Interviewer: The target is a DNA-binding helix-turn-helix protein from Acinetobacter, and the starting design is a 63-residue minibinder.

Target sequence: MSTTATPSPYKFPRRNTYPAAILSELLDGKRITNAQMMDKLNCPHAASVMGHLRNACHWGVLIRDRTKSTYSGLGELTHEKEYWLDGKDIVDLKASDPRVEKFLKANRKS

Starting binder sequence: QSFIRRIQRLAEEADAAGDDRMFQYYYTELIMIRAETDDPESIRLIEAFFDKKGFYEYEDENN

The two are predicted to dock like this:
């Protein structure tokens, strides 16, 4: 744990936006794919919204991803991104930045 | 760029009215434009708007 560093310049997206819904899932320790963003969160343009989270909100340093191979309905091998935050990073964030819990509470209660 | 400014104004009006649904609609438009444009001035204008209106503190920040 870095005890001398200032908090990272993480930006917490405004409530009732797609970036906020996605970040809430990630901070809950969930893994989410582009397909799940579209299906479960009704998020249009999931790749663009993830890019927003990584770049404009500065979460890119912590958001992990991998290319996950899946099969389409036609049996073709396809590639899909899966995203998550490590559980240790989530614990460290909650300990070092009180806005994390405030953000989660606001997004769960809206 | 006048189009970007119009979207930003509509988002600000939705914010002032407490209309979170319409704010999300216009804000998402700006996200897509940001992802698709290579124009440096458009990027700067949109990212400044993100910093100004896209990141709310969920409690008062009076100090």
């Amino acid at each position: 744990m870095s005890t001398t560093a200032t908090p990272s310049p993480y930006k917490f997206p405004r409530r009732n936006t797609y970036p906020a819904a996605i970040l809430s899932e990630l901070l809950d320790g969930k893994r989410i794919t582009n397909a799940q963003m579209m299906d479960k969160l009704n998020c249009p343009h999931a790749a663009s919204v993830m890019g927003h989270l990584r770049n404009a909100c500065h979460w890119g340093v912590l958001i992990r991803d991998r290319t996950k191979s899946t099969y389409s309905g036609l049996g073709e091998l396809t590639h899909e991104k899966e995203y998550w935050l490590d559980g240790k990073d989530i614990v460290d964030l909650k300990a070092s930045d009180p806005r994390v819990e405030k953000f989660l509470k606001a997004n769960r209660k809206s | 760029q006048s189009f970007i400014r119009r979207i930003q104004r509509l988002a600000e009006e939705a914010d002032a009215a407490g209309d979170d649904r319409m704010f999300q609609y216009y804000y998402t438009e700006l996200i897509m434009i940001r992802a698709e444009t290579d124009d440096p001035e458009s990027i700067r204008l949109i990212e400044a708007f993100f910093d100004k209106k896209g990141f709310y503190e969920y409690e008062d920040e009076n100090n």

Where do they meet?

Designer: The site spans target loop residues, including Lys11, Arg14 and Asn16, and a helical surface bearing Tyr18, Pro19, Ser48, Val49 and His52. The binder faces it mainly with helix 2 and the loop after helix 3. All structures and binding changes here are computational predictions, not observations.

Interviewer: The first trial is Asp20Glu + Ile31Trp + Tyr56Asp. What happens?

Designer: Predicted binding is reduced. In binder helix 2, Glu20 loses aspartate's salt bridge to target Arg14, and bulky Trp31 trades target Ser48 for Tyr18. Loop residue Asp56 adds hydrogen bonds to the target backbone, apparently without compensating. No mutation can be blamed alone.

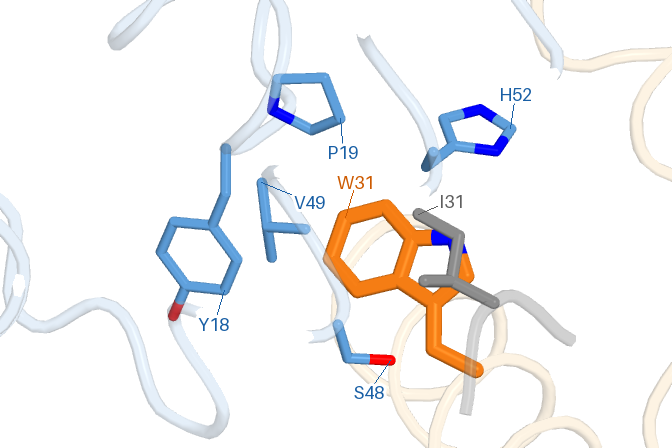
Ile31Trp, with the old side chain gray, the new one orange, and target Tyr18, Pro19, Ser48, Val49 and His52 blue. Each close-up shows one of several predicted models, with close polar atoms joined by dashes; only those that persist from model to model count as bonds in the text.

Interviewer: And Tyr27Ile + Ile31Glu + Glu57Lys?

Designer: That is strongly disfavored by the calculation, which finds no reliable pose. Originally, binder Tyr27 hydrogen-bonds to target His52, Ile31 nestles among target Pro19, Ser48, Val49 and His52, and loop residue Glu57 has no lasting contact. Losing the bond or burying a charge could each be costly.

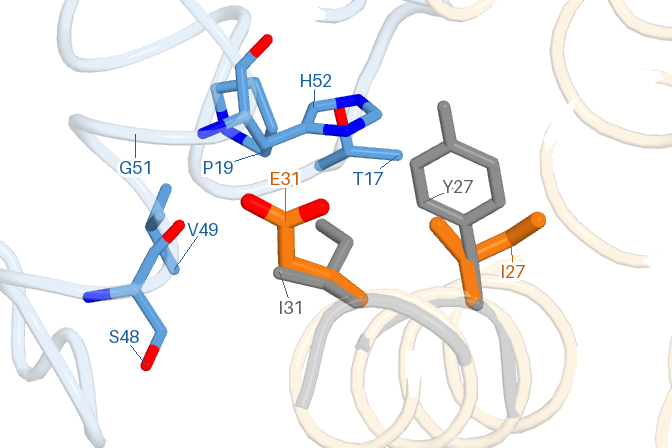
Ile31Glu + Tyr27Ile laid onto the earlier pose, near target Pro19, Val49 and His52.

Interviewer: What about Phe55Glu + Glu61Asp?

Designer: It is predicted to be neutral. Binder loop position 55 keeps target Lys11 but loses Ala56 and Cys57, while Asp61 in helix 4 gains a salt bridge to target Lys102. The two may cancel.

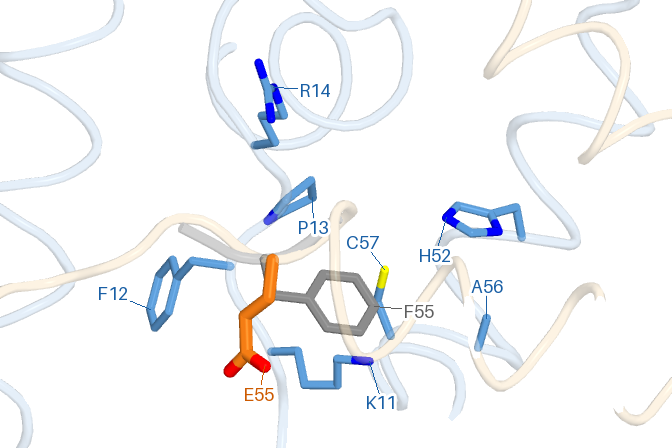
Phe55Glu beside target Lys11, Ala56 and Cys57.

Interviewer: How does Asp20Thr + Thr28Ile + Phe50His fare?

Designer: It is predicted to be deleterious. Ile28 sits more closely against target Tyr18, but Thr20 gives up the salt bridge to target Arg14, and His50 in helix 3 loses target Ala56. Those losses may outweigh the added hydrophobic contact.

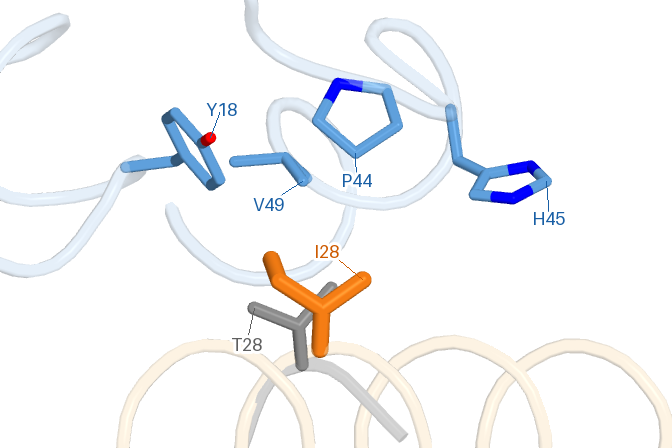
Thr28Ile with target Tyr18, Pro44, His45 and Val49.

Interviewer: And Lys53Arg + Tyr56Met?

Designer: Predicted binding is essentially unchanged. Binder Arg53 gains a backbone hydrogen bond to target Arg14, and flexible Met56 moves from that arginine to target Phe12 and Phe103. Packing elsewhere is partly lost, so this looks like an even exchange.

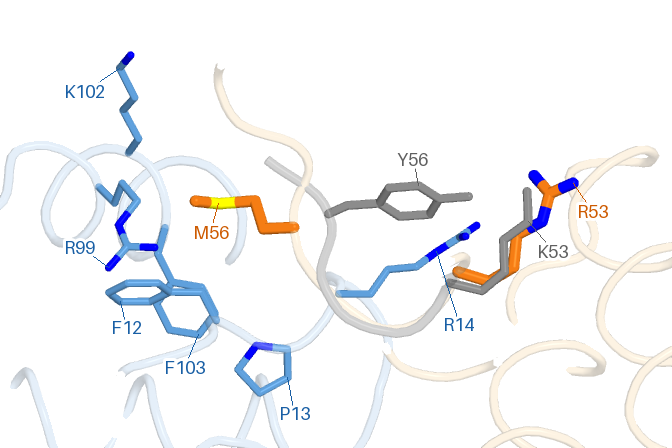
Tyr56Met + Lys53Arg near target Phe12, Arg14 and Phe103.

Interviewer: What does Asp20Lys + Ile31Trp do?

Designer: It is predicted to be very harmful, and the binder's placement becomes uncertain. Lysine puts a positive charge where aspartate pairs with target Arg14, and tryptophan may crowd isoleucine's niche. Both explanations are inferences.

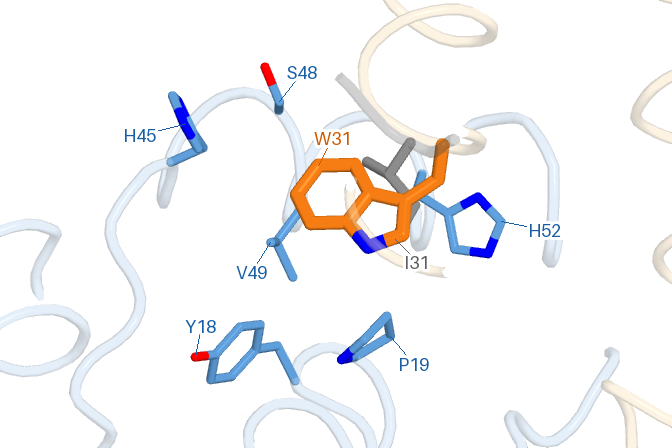
Ile31Trp among target Pro19, Ser48, Val49 and His52.

Interviewer: And Gln24Tyr alone?

Designer: The calculation rates it neutral. Like glutamine, this helix 2 tyrosine lies against target Thr17 and Tyr18 and hydrogen-bonds to the latter's backbone. The bond to target Asn16 disappears and the pose shifts, with no evident net cost.

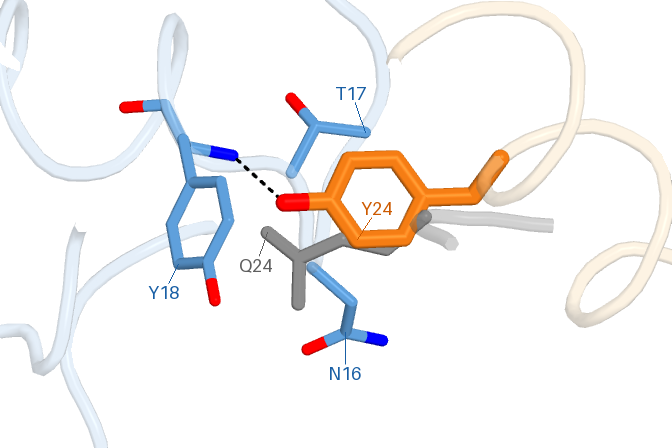
Gln24Tyr beside target Asn16, Thr17 and Tyr18.

Interviewer: How about Phe23Gln + Tyr56Glu + Glu57Gln?

Designer: Predicted binding is reduced. Both aromatic rings that rest against target Arg14 are gone. Gln23 hydrogen-bonds to target Asn16 instead, while Glu56 and Gln57 make no stable contact. In the shifted pose, binder Asp15 loses its salt bridge to Arg14 and binder Tyr27 leaves target His52, suggesting that the rings help seat the binder.

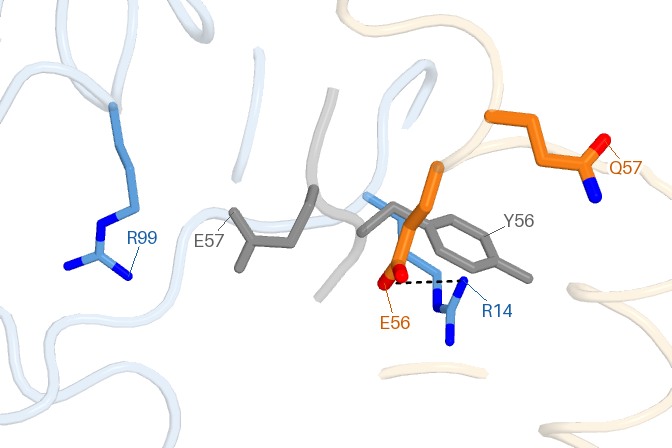
Tyr56Glu + Glu57Gln with target Arg14 and Arg99.

Interviewer: What happens with Phe55Tyr?

Designer: It is predicted to be harmless, without a gain. The ring keeps target Lys11 and Cys57 and adds Phe12, and the hydroxyl bonds to the backbone of target Ala56. Packing lost elsewhere may offset this. The starting sequence remains the working design.

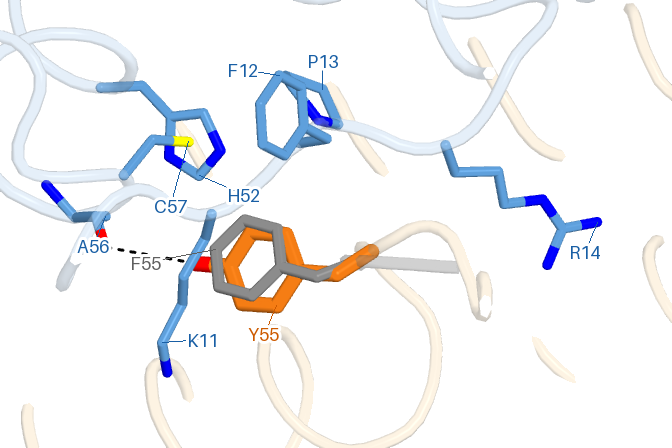
Phe55Tyr near target Lys11, Phe12, Ala56 and Cys57.

Interviewer: And Glu57Arg?

Designer: Predicted binding is improved, and this becomes the working design. Neither side chain holds a lasting target contact from this loop position, so contacts do not explain the gain.

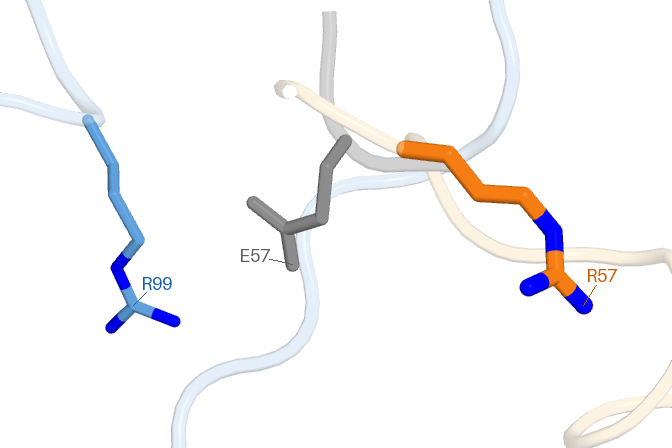
Glu57Arg with target Arg99.

Interviewer: What about Asn62Glu?

Designer: It is predicted to be neutral and is not kept. Asn62 in binder helix 4 only grazes target Lys102, and glutamate finds no regular partner, so little seems at stake.

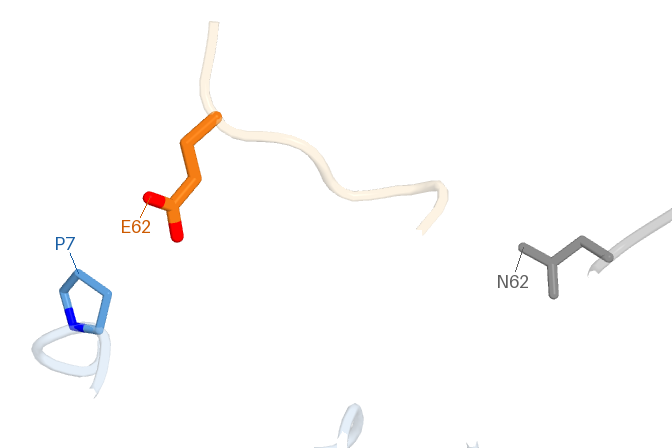
Asn62Glu with target Pro7, the old binder laid onto the new pose.

Interviewer: And Ala35Glu + Phe50Leu + Asn62His?

Designer: The calculation disfavors it. In helix 2, Glu35 reaches beyond target Ser48 to Gly51 and hydrogen-bonds to target Asn55, while His62 stays unengaged. Leu50 keeps target His52 but loses Ala56, as histidine does at this position. Phenylalanine may span that patch better, though neither trial isolates it.

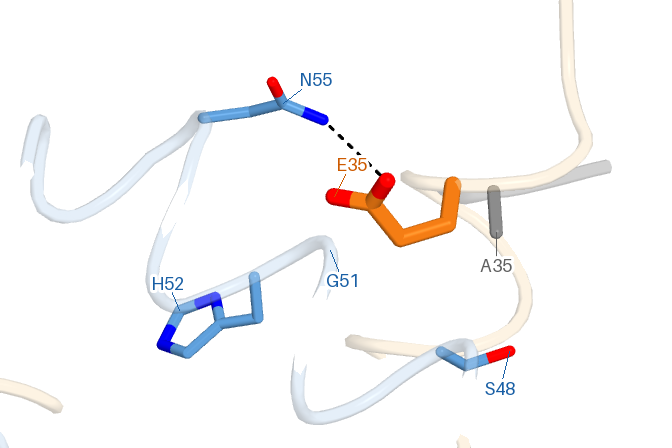
Ala35Glu beside target Ser48, Gly51, His52 and Asn55.

Interviewer: How does Phe23Met + Tyr56Leu + Tyr58Leu do?

Designer: Predicted binding is greatly reduced, with no dependable pose. In the working design, Phe23 meets target Arg14, Tyr56 meets target Phe12 and Ala106, and Tyr58 in helix 4 meets target Phe12, Arg99 and Lys102. Flat rings suit the long side chains of arginine and lysine, so hydrophobicity alone may not replace them.

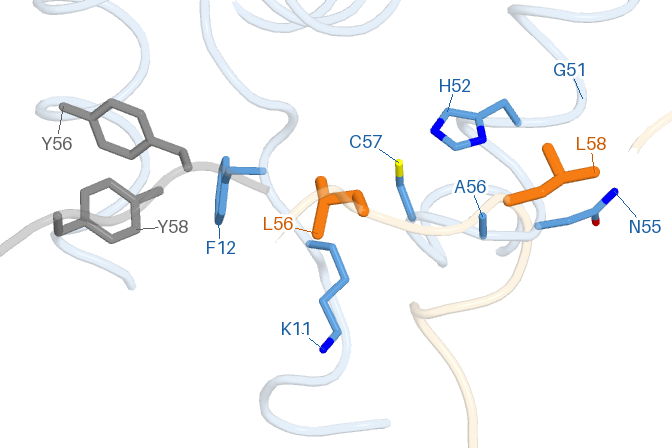
Tyr58Leu + Tyr56Leu laid onto the earlier pose, with target Lys11, Phe12, His52 and Ala56.

Interviewer: And Tyr27Met + Asp51Glu + Lys53Val?

Designer: That is predicted to be highly deleterious, and the pose is unresolved. Methionine cannot reproduce tyrosine's hydrogen bond to target His52. In helix 3, the original Asp51 only brushes target Lys11, and Lys53 bonds to target Arg14 through its backbone. Their share of the loss is unclear.

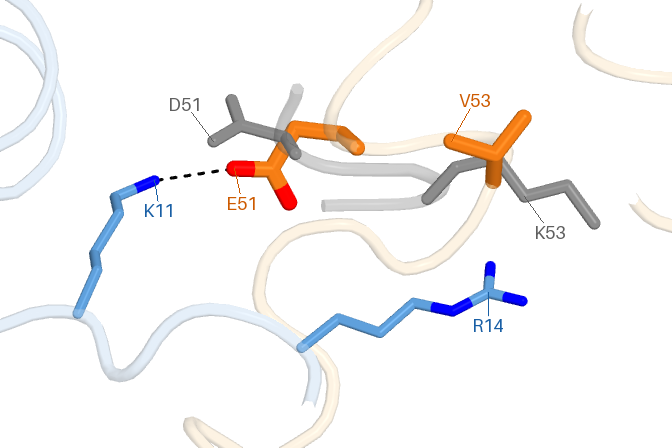
Lys53Val + Asp51Glu near target Lys11 and Arg14.

Interviewer: What does Tyr27Asn do alone?

Designer: It is strongly disfavored by the calculation, leaving no trustworthy pose. This trial isolates binder position 27. Asparagine can form hydrogen bonds, but is probably too short to engage target His52 as tyrosine does.

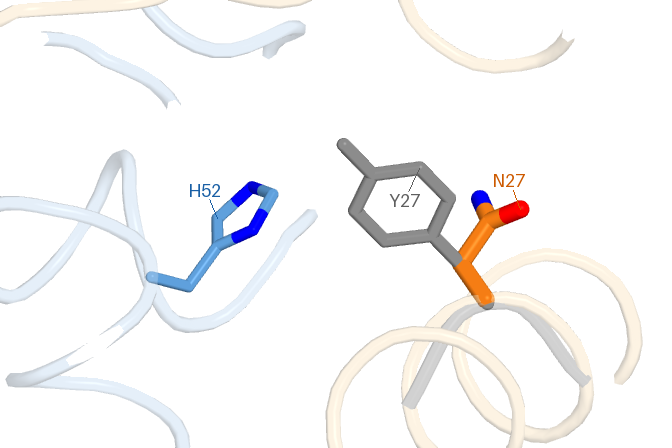
Tyr27Asn laid onto the earlier pose, beside target His52.

Interviewer: And Met32Ala + Asp60Leu?

Designer: The pair is predicted to be beneficial, and both join the working design. Ala32 in helix 2 still touches target His45, so methionine's length seems unnecessary. Position 60 in helix 4 has no persistent contact before or after. The contacts leave the gain unexplained.

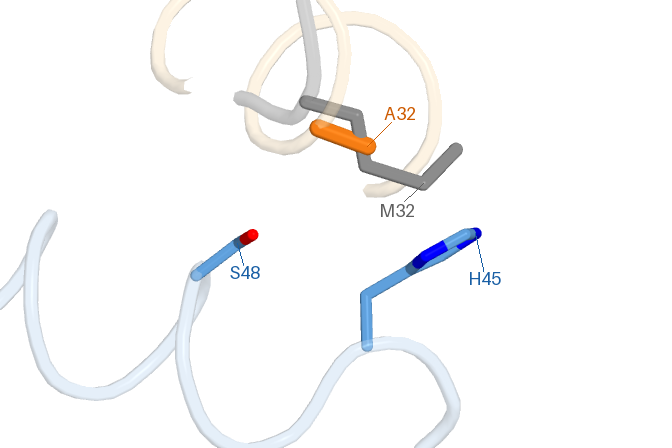
Met32Ala near target His45 and Ser48.

Interviewer: What about Arg5Glu + Gln24Asn + Arg57Tyr?

Designer: Predicted binding is greatly improved, and all three are carried forward. Position 5 in helix 1 stays unengaged, Asn24 keeps glutamine's contacts with target Thr17 and Tyr18, and Tyr57 just skims target Lys11. Nearby, binder Phe55 gains target Ala56, while binder Tyr56 loses packing against target Phe12. These small changes neither explain so large a gain nor single out a mutation.

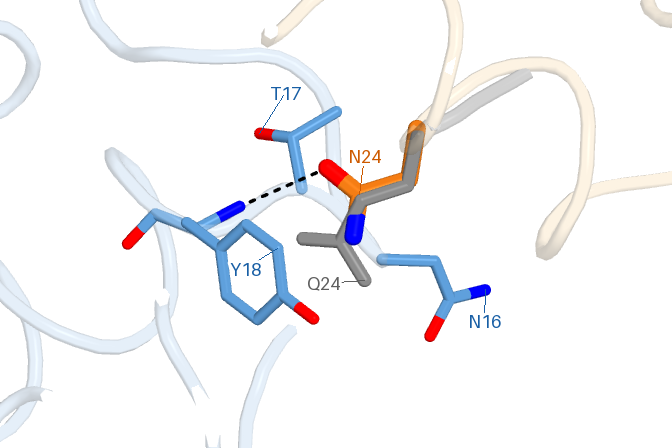
Gln24Asn beside target Asn16, Thr17 and Tyr18.

Interviewer: And Tyr27Gln + Ile31Ser + Phe55Val?

Designer: It is predicted to be very harmful. Gln27 touches target His52 without the hydrogen bond, Ser31 retains only target Ser48, and Val55 only target Lys11. The smaller side chains probably leave too much surface uncovered, despite a new contact between binder Thr28 and target His45.

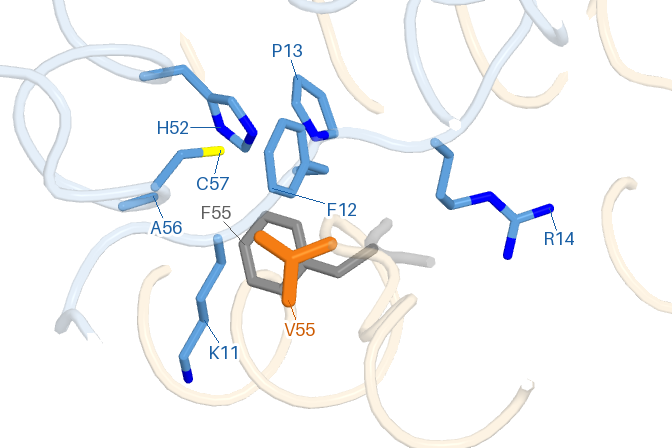
Phe55Val near target Lys11, Ala56 and Cys57.

Interviewer: Which design comes out best overall?

Designer: The one carrying Arg5Glu + Gln24Asn + Met32Ala + Glu57Tyr + Asp60Leu, whose predicted binding is greatly improved over the start.

Final binder sequence: QSFIERIQRLAEEADAAGDDRMFNYYYTELIAIRAETDDPESIRLIEAFFDKKGFYYYELENN

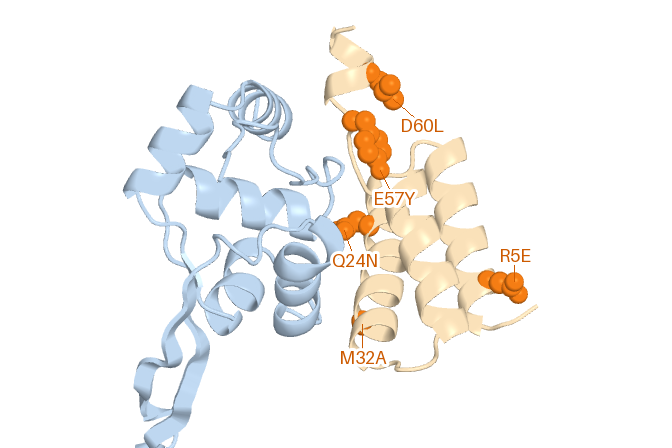
The whole final complex, with the target pale blue, the binder pale orange, and side chains that differ from the start as orange spheres.

Interviewer: So what does this target want from a binder?

Designer: The predictions most clearly favor tyrosine at binder position 27, hydrogen-bonded to target His52. Combined mutations suggest keeping a medium hydrophobic side chain, Ile31, against target Pro19 and Val49, and Phe50 across target His52 and Ala56. They also point to aromatic rings at binder 23, beside target Arg14, and at 58, beside target Phe12 and Arg99.

Among polar contacts, the final model has binder Asp15 paired with target Arg14, Asp20 bonded to target Asn16, and Glu59 paired with target Arg99. Binder Gly54 and Tyr56 hold the target loop backbone to backbone. Binder positions 24 and 55 tolerate some variety, alanine suffices at 32, and arginine is favored over glutamate at 57, where the best design has tyrosine.

The predictions argue against replacing binder Tyr27, and against combinations that alter Asp20, make position 31 bulky or polar, or remove several aromatic rings together.